Biochemist: The target is a rhodanese-related sulfurtransferase from Hydrotalea.

Target sequence: MNFAERDFVSKRFISGQQPVQHYLKDFFRNGAIIIDIRPNDAYHQEHIKGTTNIPLEKLKLAIPALKQINRVYILVCETGASSSIAVNMLRNEGIEAYNGGCWKQISEIVLN

Starting antibody Fv, numbered sequentially along each chain: VH: QVQLQESGPGLVAPSQSLSITCTVSGFSLTIFEVNWVRQPPGKGLEWLGMINGNGVTRYNSALKSRLSISKDNSKSQVFLKMNSLHTDDTARYYCARQFFGTLDYWGQGTTVTVSS VL: DIVLTQSPASLSASVGETVTITCRASGNIGNNLAWYQQKQGKSPQLLVYYASKLEDGVPSRFSGSGSGTQYSLKINSLQPDDFGSYYCQHKGNKITFGGGTKLEIK

This is the structural model for those sequences.
């Protein structure tokens, strides 16, 4: 699926309820922190500058620090599947978090 | 348009239970958290609890034993139940959407009077 | 848990005056502080979030400021529509409100 087709599909979900992608730009502008949950070596090879890397297997250990920081978090991963798990983990702890999906696509939503 | 609307019983006797329904539109309950807040006549705002997109709840510690919050995502409804009512529970009850740690949209509120 | 102390509890002022309402937190809240206006008989309305950012549609004569444990809401050139109650609010694990400030016409 090319980028234009994914944009078209995303727009189909705005009939009375806005998809989370609609809000990601505003969250980022208001100081939300993007957490990339990919393994450290994948993050080191290529990532969005200014994001924070916390691999999924270490995320639970980071929760006390994330609560102390007390920000809104956007979780991204390779395909979007693992970031859904990460969001649930944070929300179970009372942390405001949203699924940013694939890390490559988040830069186009946030920077544009 | 984002909207929230509370519907409750109006008058309730002491020792009975309170049930209020918050009907929402313009946003998804699977994404956004909803909070309950009450305001006794002439007094300030008191947070009661919340339910997030995943169904996780948290409650005001002083009221926790008497409160239950639940939702039905398919009906766009959030429910507040409070047991063992006292006259002190007389208040205007609001539901509100959370955005970025704040409550950006509020319902109009519903007044509940607890009286014998 | 964070406690928010609002002052003053009530305030009388005239149209055209400038007023300042304060909110003190019991610990550092990292600018996670909101301000609400509530007119008599109406629901609260968000004015300011993240200490200093105005909600869409709020007149620029409202401004929020502060950091750490000390925060303020300033209302320049009071209008008749500005009288009512004002609340500060913080979110950690739970939501906390200040006790409120009632702003009355002198």
């Amino acid at each position: 699926m090319n980028f234009a087709e994914r944009d078209f599909v995303s727009k189909r979900f705005i009939s009375g309820q806005q998809p989370v992608q609609h809000y990601l730009k505003d969250f980022f502008r208001n100081g939300a922190i993007i957490i990339d949950i990919r393994p450290n070596d994948a993050y080191h090879q290529e990532h969005i500058k200014g994001t924070t890397n916390i691999p999924l297997e270490k995320l639970k250990l980071a929760i006390p620090a994330l609560k102390q920081i007390n920000r809104v978090y956007i979780l991204v991963c390779e395909t979007g599947a693992s970031s859904s798990i990460a969001v649930n983990m944070l929300r179970n702890e009372g942390i405001e978090a949203y699924n940013g999906g694939c890390w490559k696509q988040i830069s186009e939503i946030v920077l544009n | 348009q984002v909207q929230l609307q509370e519907s409750g019983p109006g008058l309730v006797a002491p020792s009975q239970s309170l049930s209020i329904t918050c009907t929402v539109s313009g946003f998804s309950l699977t994404i956004f958290e909803v909070n309950w807040v009450r305001q006794p006549p002439g007094k300030g705002l008191e947070w009661l609890g919340m339910i997030n997109g995943n169904g996780v709840t948290r409650y005001n510690s002083a009221l926790k034993s008497r409160l239950s919050i639940s939702k039905d995502n398919s009906k766009s409804q959030v429910f507040l139940k409070m047991n063992s009512l006292h006259t002190d529970d007389t208040a205007r009850y609001y539901c509100a959407r959370q955005f970025f740690g704040t409550l950006d949209y509020w319902g109009q509120g519903t007044t509940v009077t607890v009286s014998s | 848990d964070i406690v928010l102390t609002q002052s003053p509890a009530s305030l009388s002022a005239s149209v055209g005056e400038t007023v300042t309402i304060t909110c003190r937190a019991s610990g550092n809240i990292g600018n996670n502080l909101a301000w609400y206006q509530q007119k008599q008989g109406k629901s609260p309305q968000l004015l300011v979030y993240y200490a200093s950012k105005l909600e869409d549609g709020v007149p620029s004569r409202f401004s929020g400021s502060g950091s750490g444990t000390q925060y303020s809401l300033k209302i320049n050139s009071l209008q008749p529509d500005d009288f009512g109650s004002y609340y500060c609010q913080h979110k950690g694990n739970k939501i906390t409100f200040g006790g409120g400030t009632k702003l009355e016409i002198k």

Structural biologist: Every structure and binding change here is a computational prediction, not an observation.

Biochemist: What happens with VH p.Phe32Asn, VH p.Asn54Gly and VL p.Glu55Val?

Structural biologist: VH Phe32 grazes target Tyr98, VH Asn54 rests on target Arg91, and VL Glu55 has no steady partner. Predicted binding is greatly reduced. No reliable pose emerges, so the cause is unclear, and the starting design remains the incumbent.

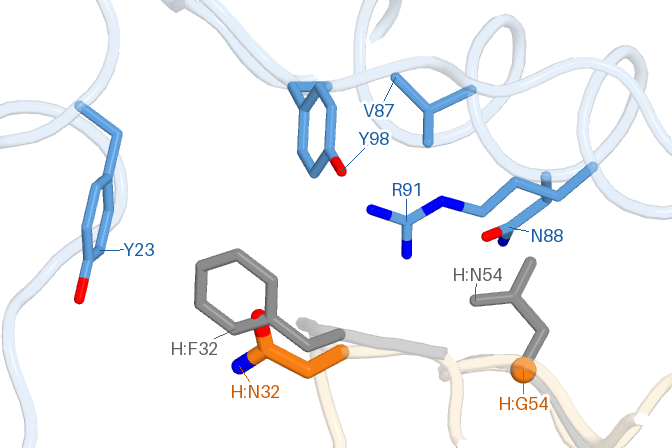
VH p.Asn54Gly and p.Phe32Asn overlaid on the earlier pose near target Arg91 and Tyr98, with old side chains gray, new ones orange and target residues blue. The close-ups each come from a single predicted structure, whose polar contacts are dashed; some don't hold up in repeat predictions, and the text doesn't count them.

Biochemist: And VH p.Ile31Val, p.Asn54Gln and p.Arg58Lys?

Structural biologist: VH Ile31 lies against target Tyr98, VH Asn54 against target Arg91, and VH Arg58 brushes target Glu93 and Gly94. The modelled interaction gets much weaker. Again there is no dependable pose to explain it.

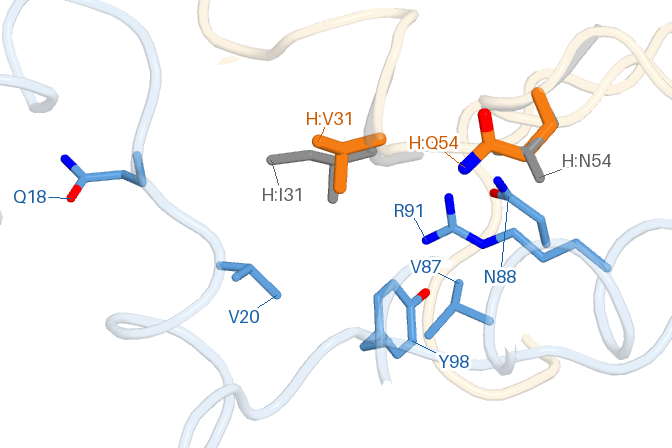
VH p.Ile31Val and p.Asn54Gln overlaid on the earlier pose near target Arg91 and Tyr98.

Biochemist: What about VH p.Thr30Asp, VH p.Asn54Met and VL p.Tyr49Leu?

Structural biologist: VH Thr30 skims target Arg91 while VH Asn54 packs there, and framework VL Tyr49 hydrogen-bonds to target Asn30. This mutant is predicted to impair binding severely. In a shifted pose, VH Met54 meets target Asn88 and Arg91, but VL Leu49 loses its partner. That loss may contribute, as may replacing VH Asn54, which all three mutants share.

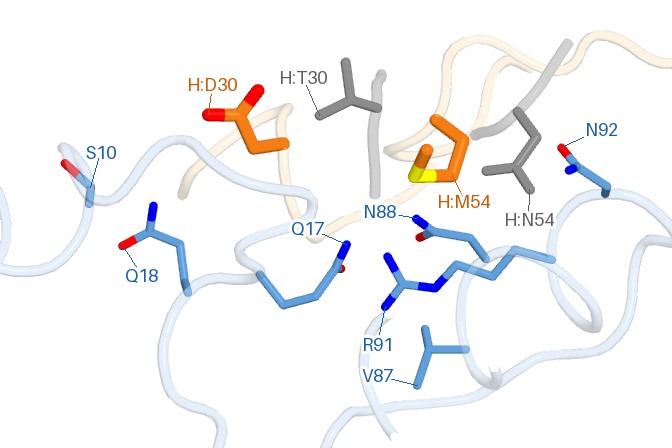
VH p.Asn54Met and p.Thr30Asp near target Asn88, Arg91 and Asn92.

Biochemist: How do VH p.Gly26Leu, p.Arg58Lys and p.Phe99Tyr fare?

Structural biologist: VH Gly26 has no steady contact, VH Arg58 brushes target Glu93 and Gly94, and VH Phe99, in CDR-H3, sits against target Phe27. Predicted binding is improved, and this becomes the incumbent. The pose shifts, and VH Lys58 hydrogen-bonds to the target Gly94 backbone. VH Leu26 only grazes target Ile14, and VH Tyr99 target Glu96 and Tyr98. VH Lys58 also appeared in a much poorer mutant, so it guarantees nothing alone.

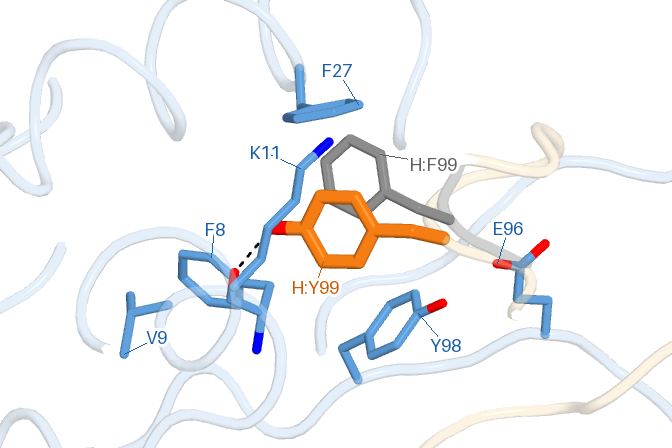
VH p.Phe99Tyr near target Phe27, Glu96 and Tyr98, with the old binder overlaid on the new pose.

Biochemist: From there, VH p.Thr30Ile, VH p.Tyr99Lys and VL p.Tyr50Ile?

Structural biologist: The VH Thr30 backbone hydrogen-bonds to target Arg91, VH Tyr99 grazes target Glu96 and Tyr98, and VL Tyr50 covers target Asn30 and Gly31. The modelled interaction gets weaker. The backbone bond survives, VH Lys99 lies against target Tyr23 and Phe27, and VL Ile50 keeps only target Asn30. As the pose moves, VH Gln98 stops packing against target Glu96 and VH Phe100 leaves target Ile74, which may outweigh the gains.

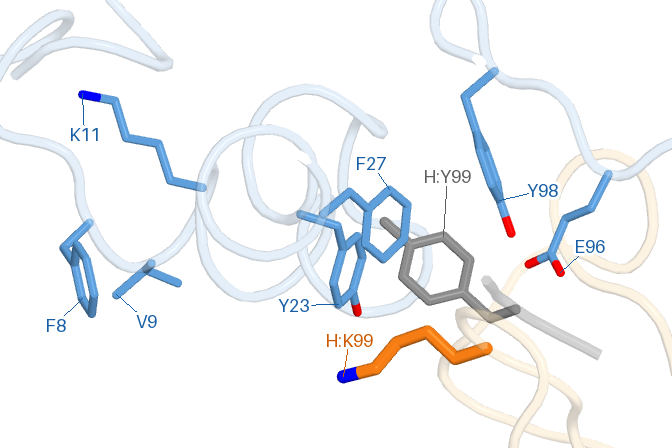
VH p.Tyr99Lys near target Tyr23, Phe27 and Glu96.

Biochemist: Suppose VH p.Tyr99Lys comes with VH p.Asp104Asn and VL p.Asp56Pro instead?

Structural biologist: VH Tyr99 has those same light contacts, and neither aspartate has a steady partner. Predicted binding is reduced. VH Lys99 meets target Phe27, the other replacements engage nothing, and the same neighboring contacts disappear. The shared lysine is the suspect, perhaps because its charge suits an aromatic patch poorly.

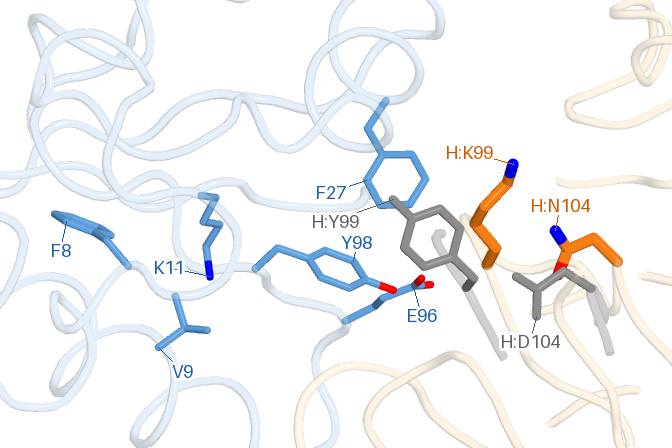
VH p.Tyr99Lys and p.Asp104Asn with target Phe27, Glu96 and Tyr98.

Biochemist: What do VH p.Phe100Tyr, VL p.Tyr50Arg and VL p.Asp56Asn do?

Structural biologist: VH Phe100 nestles among target Ala32, Val72, Ile74 and Tyr98. VL Tyr50 covers target Asn30 and Gly31, and VL Asp56 is unengaged. They are predicted to impair binding sharply, leaving no trustworthy pose. A hydroxyl may be unwelcome in that largely nonpolar site, but this mutant cannot isolate it.

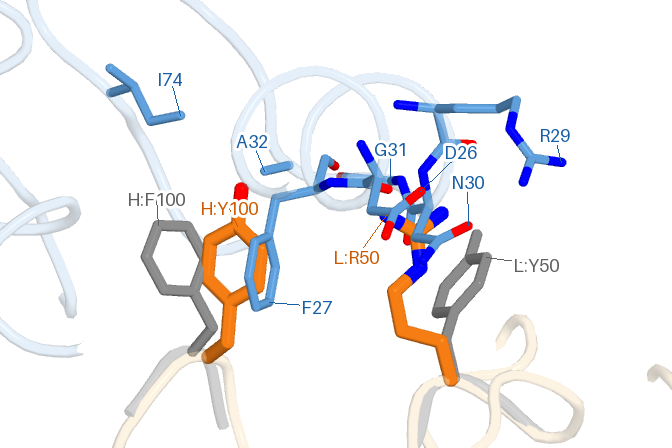
VH p.Phe100Tyr and VL p.Tyr50Arg overlaid on the earlier pose near target Asn30, Ala32 and Ile74.

Biochemist: And VH p.Phe32Leu with VL p.Asn32Gln?

Structural biologist: VH Phe32 leans on target Tyr98, while VL Asn32 has no steady contact. The modelled interaction gets stronger, giving a new incumbent. VH Leu32 touches both target Tyr23 and Tyr98. VL Gln32, one methylene longer, hydrogen-bonds to the side chain and backbone of target Asn70. The shifted pose also brings VH Leu26 onto target Gly16, and VH Ile31 onto target Pro19 and Val20. Both replacements plausibly help.

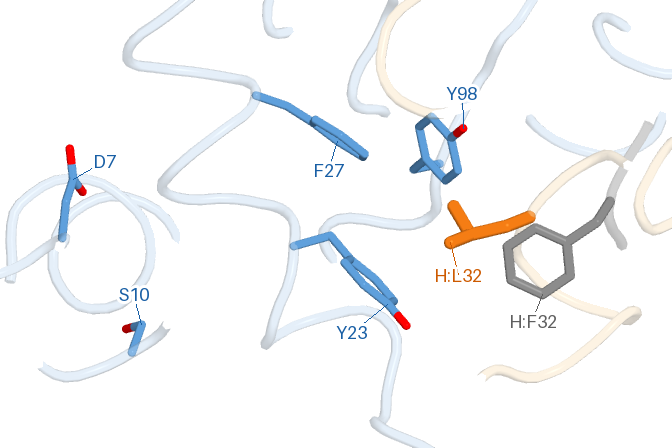
VH p.Phe32Leu near target Tyr23, Phe27 and Tyr98.

Biochemist: What about VH p.Glu33Phe, VH p.Lys58Asn and VL p.Lys53Arg?

Structural biologist: VH Glu33 just reaches target Glu96, VH Lys58 rests on target Gly94, and VL Lys53 hydrogen-bonds to target Asn30. The trio is predicted to improve binding and becomes the incumbent. VH Phe33 packs against target Arg91, Glu96 and Tyr98, probably trading charge repulsion for a broad contact. VL Arg53 bonds to the target Asn30 backbone, while VH Asn58 hardly contacts anything. The pose adjusts, and VH Tyr99 gains target Arg12.

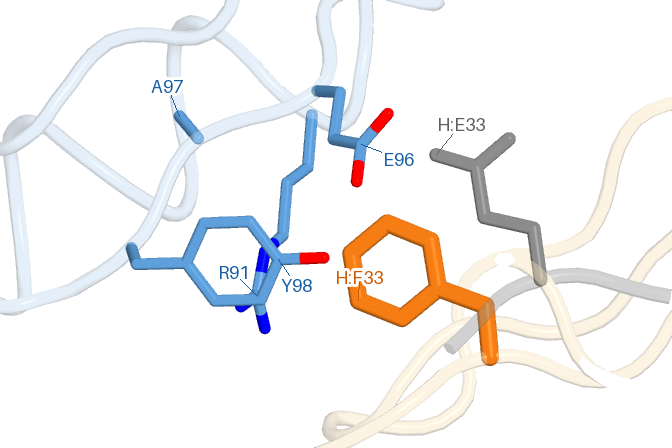
VH p.Glu33Phe near target Arg91, Glu96 and Tyr98.

Biochemist: How does it respond to VH p.Tyr99His, VH p.Tyr105Ser and VL p.Asp56Gly?

Structural biologist: VH Tyr99 now packs among target Arg12, Tyr23, Asp26 and Phe27, hydrogen-bonding to the aspartate. VH Tyr105 brushes target Arg12 and Phe13, and VL Asp56 lies on target Ser10 and Lys11, bonding to the latter's backbone. Predicted binding is drastically reduced. The antibody docks differently, with VH His99 making only glancing contacts and the other two none. Shrinking all three probably removes too much support around target residues 10 to 13.

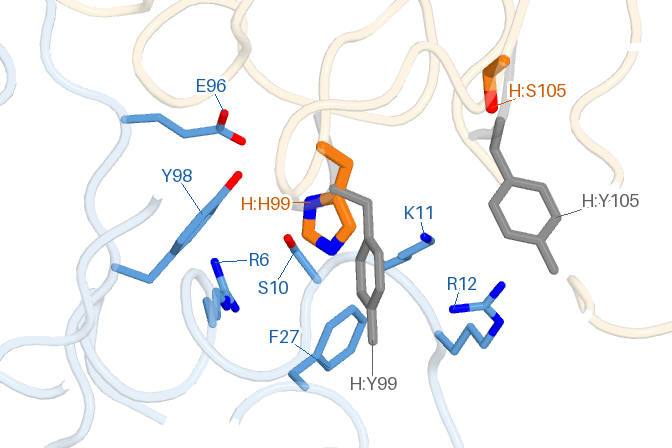
VH p.Tyr99His and p.Tyr105Ser with target Ser10, Arg12 and Phe27.

Biochemist: Then VH p.Phe33Trp, VH p.Gln98Arg and VL p.Asp56Tyr?

Structural biologist: VH Phe33 spans target Arg91, Glu96 and Tyr98, VH Gln98 hydrogen-bonds to target Glu96, and VL Asp56 holds target Ser10 and Lys11. The modelled interaction gets weaker. VH Arg98 forms a salt bridge with target Glu96, but VH Trp33 loses target Tyr98 and VL Tyr56 disengages. The new charge pair apparently cannot offset those losses.

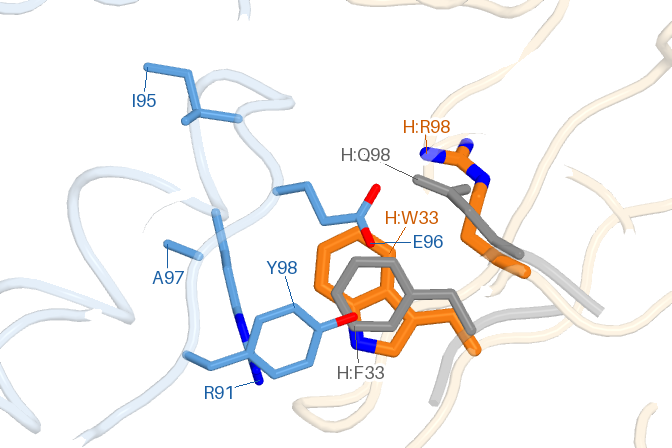
VH p.Phe33Trp and p.Gln98Arg near target Arg91, Glu96 and Tyr98.

Biochemist: What happens with VH p.Gly53Glu, VH p.Phe100Lys and VL p.His90Leu?

Structural biologist: VH Gly53 skims target Arg91, and VL His90 target Asn70. VH Phe100 is surrounded by target Phe27, Asn30, Gly31, Ala32 and Val72. This combination is predicted to impair binding heavily, and no credible pose remains. Putting a charge into the phenylalanine's pocket is a likely cause, though unproven.

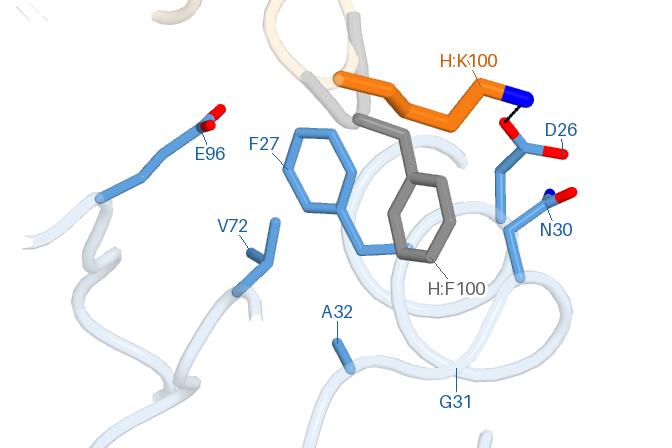
VH p.Phe100Lys with target Phe27, Ala32 and Val72.

Biochemist: And VH p.Leu32Asn, VH p.Phe33Glu and VL p.Gly92Phe?

Structural biologist: VH Leu32 rests on target Tyr23, VH Phe33 on target Arg91, Glu96 and Tyr98, and VL Gly92 brushes target Asn70 and Gly94. The modelled interaction gets far weaker. VL Phe92 meets target Asn70, but both VH replacements lose contact, and VH Ile31 leaves target Val20 and Tyr23 as the pose shifts. This stretch of CDR-H1 seems to need nonpolar side chains.

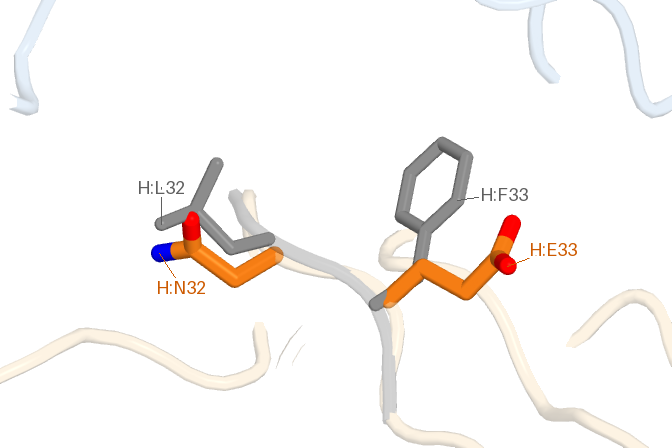
VH p.Phe33Glu and p.Leu32Asn, with the old binder overlaid on the new pose and no target residue close enough to draw.

Biochemist: What about VH p.Asn54Asp, VL p.Tyr49Phe and VL p.Arg53Met?

Structural biologist: VH Asn54 hydrogen-bonds to target Asn88, while VL Tyr49 and VL Arg53 both bond to target Asn30. Predicted binding is essentially unchanged, so the incumbent stays. VH Asp54 keeps its bond and adds a salt bridge to target Arg91. Both VL replacements give up target Asn30 and settle against target Phe8. Gains and losses may cancel.

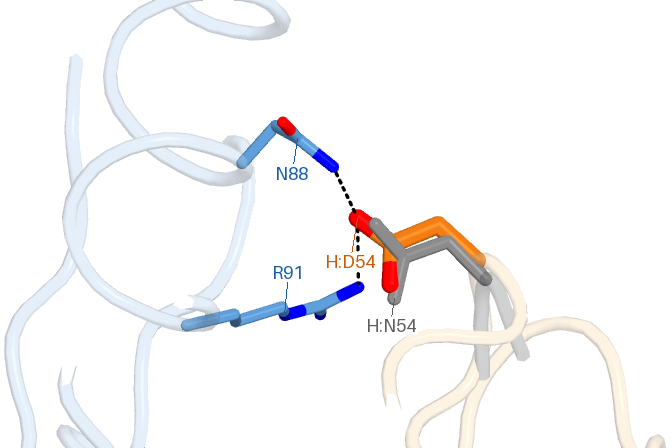
VH p.Asn54Asp near target Asn88 and Arg91.

Biochemist: How do VH p.Leu32Pro, VH p.Phe33Ile and VL p.Gln32Glu fare?

Structural biologist: VH Leu32 touches target Tyr23, VH Phe33 has its three partners, and VL Gln32 hydrogen-bonds to target Asn70 and the backbones of target Ile69 and Asn70. Predicted binding is greatly reduced. In a different pose, VH Pro32 is detached, VH Ile33 keeps only target Glu96, and VL Glu32 lies on target Arg71. Glutamate lacks glutamine's hydrogen-bond donor, and proline may distort CDR-H1, so several causes are possible.

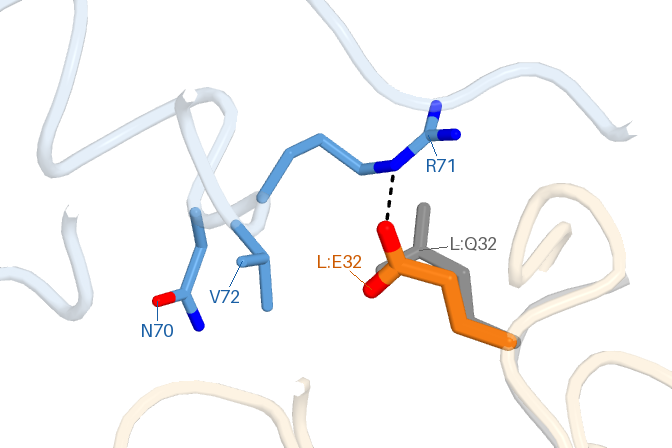
VL p.Gln32Glu near target Asn70, Arg71 and Val72, with the old binder overlaid on the new pose.

Biochemist: What if VH p.Phe33Glu and VL p.Arg53Lys restore the original residues?

Structural biologist: VH Phe33 covers target Arg91, Glu96 and Tyr98, and VL Arg53 bonds to the target Asn30 backbone. The modelled interaction gets weaker. VH Glu33 only grazes target Glu96, and VL Lys53 target Arg29 and Asn30. Since VH Asn58 is retained, the reverted pair evidently contributes, though their shares are unresolved.

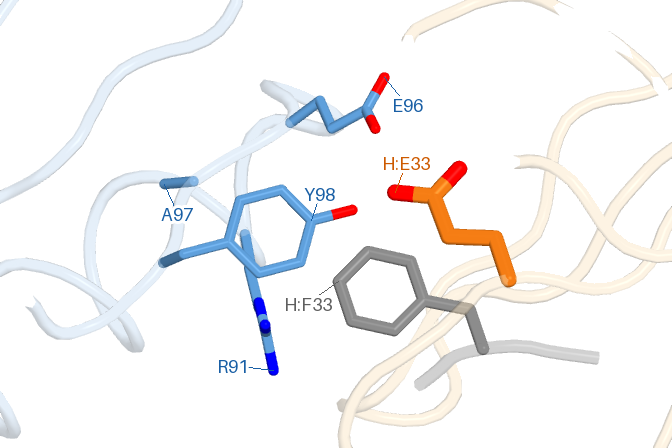
VH p.Phe33Glu near target Arg91, Glu96 and Tyr98.

Biochemist: And VH p.Tyr99Leu, VH p.Phe100Tyr and VL p.Glu55Tyr?

Structural biologist: VH Tyr99 bonds to target Asp26 amid its packing contacts, VH Phe100 fills its pocket, and VL Glu55 forms a salt bridge with target Arg12. The mutant is predicted to impair binding severely. VH Leu99 retains only target Phe27, and the salt bridge vanishes. VH Tyr100 lies on target Asp26, Phe27 and Asn30, having left target Ala32 and Val72, again suggesting that the pocket disfavors a hydroxyl.

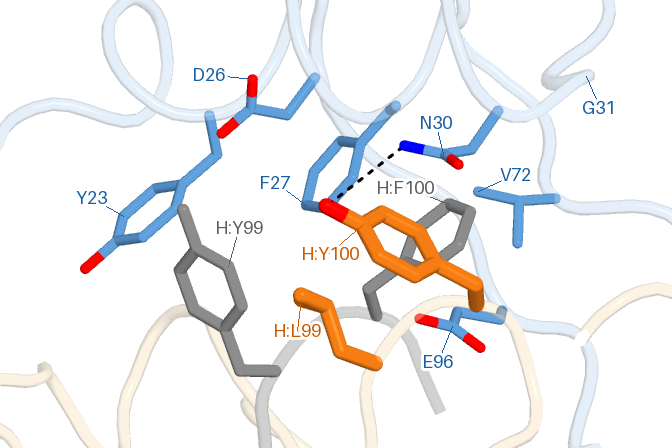
VH p.Phe100Tyr and p.Tyr99Leu near target Asp26, Phe27 and Val72.

Biochemist: Which design comes out best?

Structural biologist: The incumbent, carrying VH p.Gly26Leu, p.Phe32Leu, p.Glu33Phe, p.Arg58Asn and p.Phe99Tyr, plus VL p.Asn32Gln and p.Lys53Arg. Its modelled interaction is much stronger than the starting design's, and its interface is confidently predicted.

Final sequences: VH: QVQLQESGPGLVAPSQSLSITCTVSLFSLTILFVNWVRQPPGKGLEWLGMINGNGVTNYNSALKSRLSISKDNSKSQVFLKMNSLHTDDTARYYCARQYFGTLDYWGQGTTVTVSS VL: DIVLTQSPASLSASVGETVTITCRASGNIGNQLAWYQQKQGKSPQLLVYYASRLEDGVPSRFSGSGSGTQYSLKINSLQPDDFGSYYCQHKGNKITFGGGTKLEIK

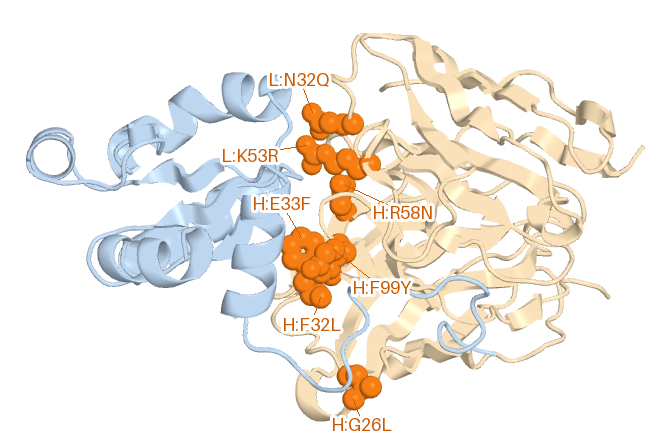
The final complex, with the target pale blue, the binder pale orange and side chains differing from the start as orange spheres.

Biochemist: So what does this target want from a binder?

Structural biologist: The predictions favor an aromatic core: VH Phe100 in the pocket around target Phe27, Ala32 and Val72, VH Tyr99 bonding to target Asp26, and VH Phe33 across target Arg91, Glu96 and Tyr98. Beside it, aliphatic VH Ile31 and Leu32 cover target Tyr23.

Around that core they favor polar partners: VH Gln98 and the CDR-H3 backbone for target Glu96, VL Gln32 for target Asn70, and acidic VL Glu55 and Asp56 for the loop bearing target Lys11 and Arg12. VH Asn54 bonds to target Asn88, and VL Tyr49 and Arg53 to target Asn30, though aspartate, phenylalanine and methionine, respectively, are tolerated together.

They disfavor tyrosine or lysine at VH 100, lysine, histidine or leucine at VH 99, asparagine or proline at VH 32, and an acid at VH 33 facing target Glu96. Since replacements always came in groups, these single-position preferences remain inferences.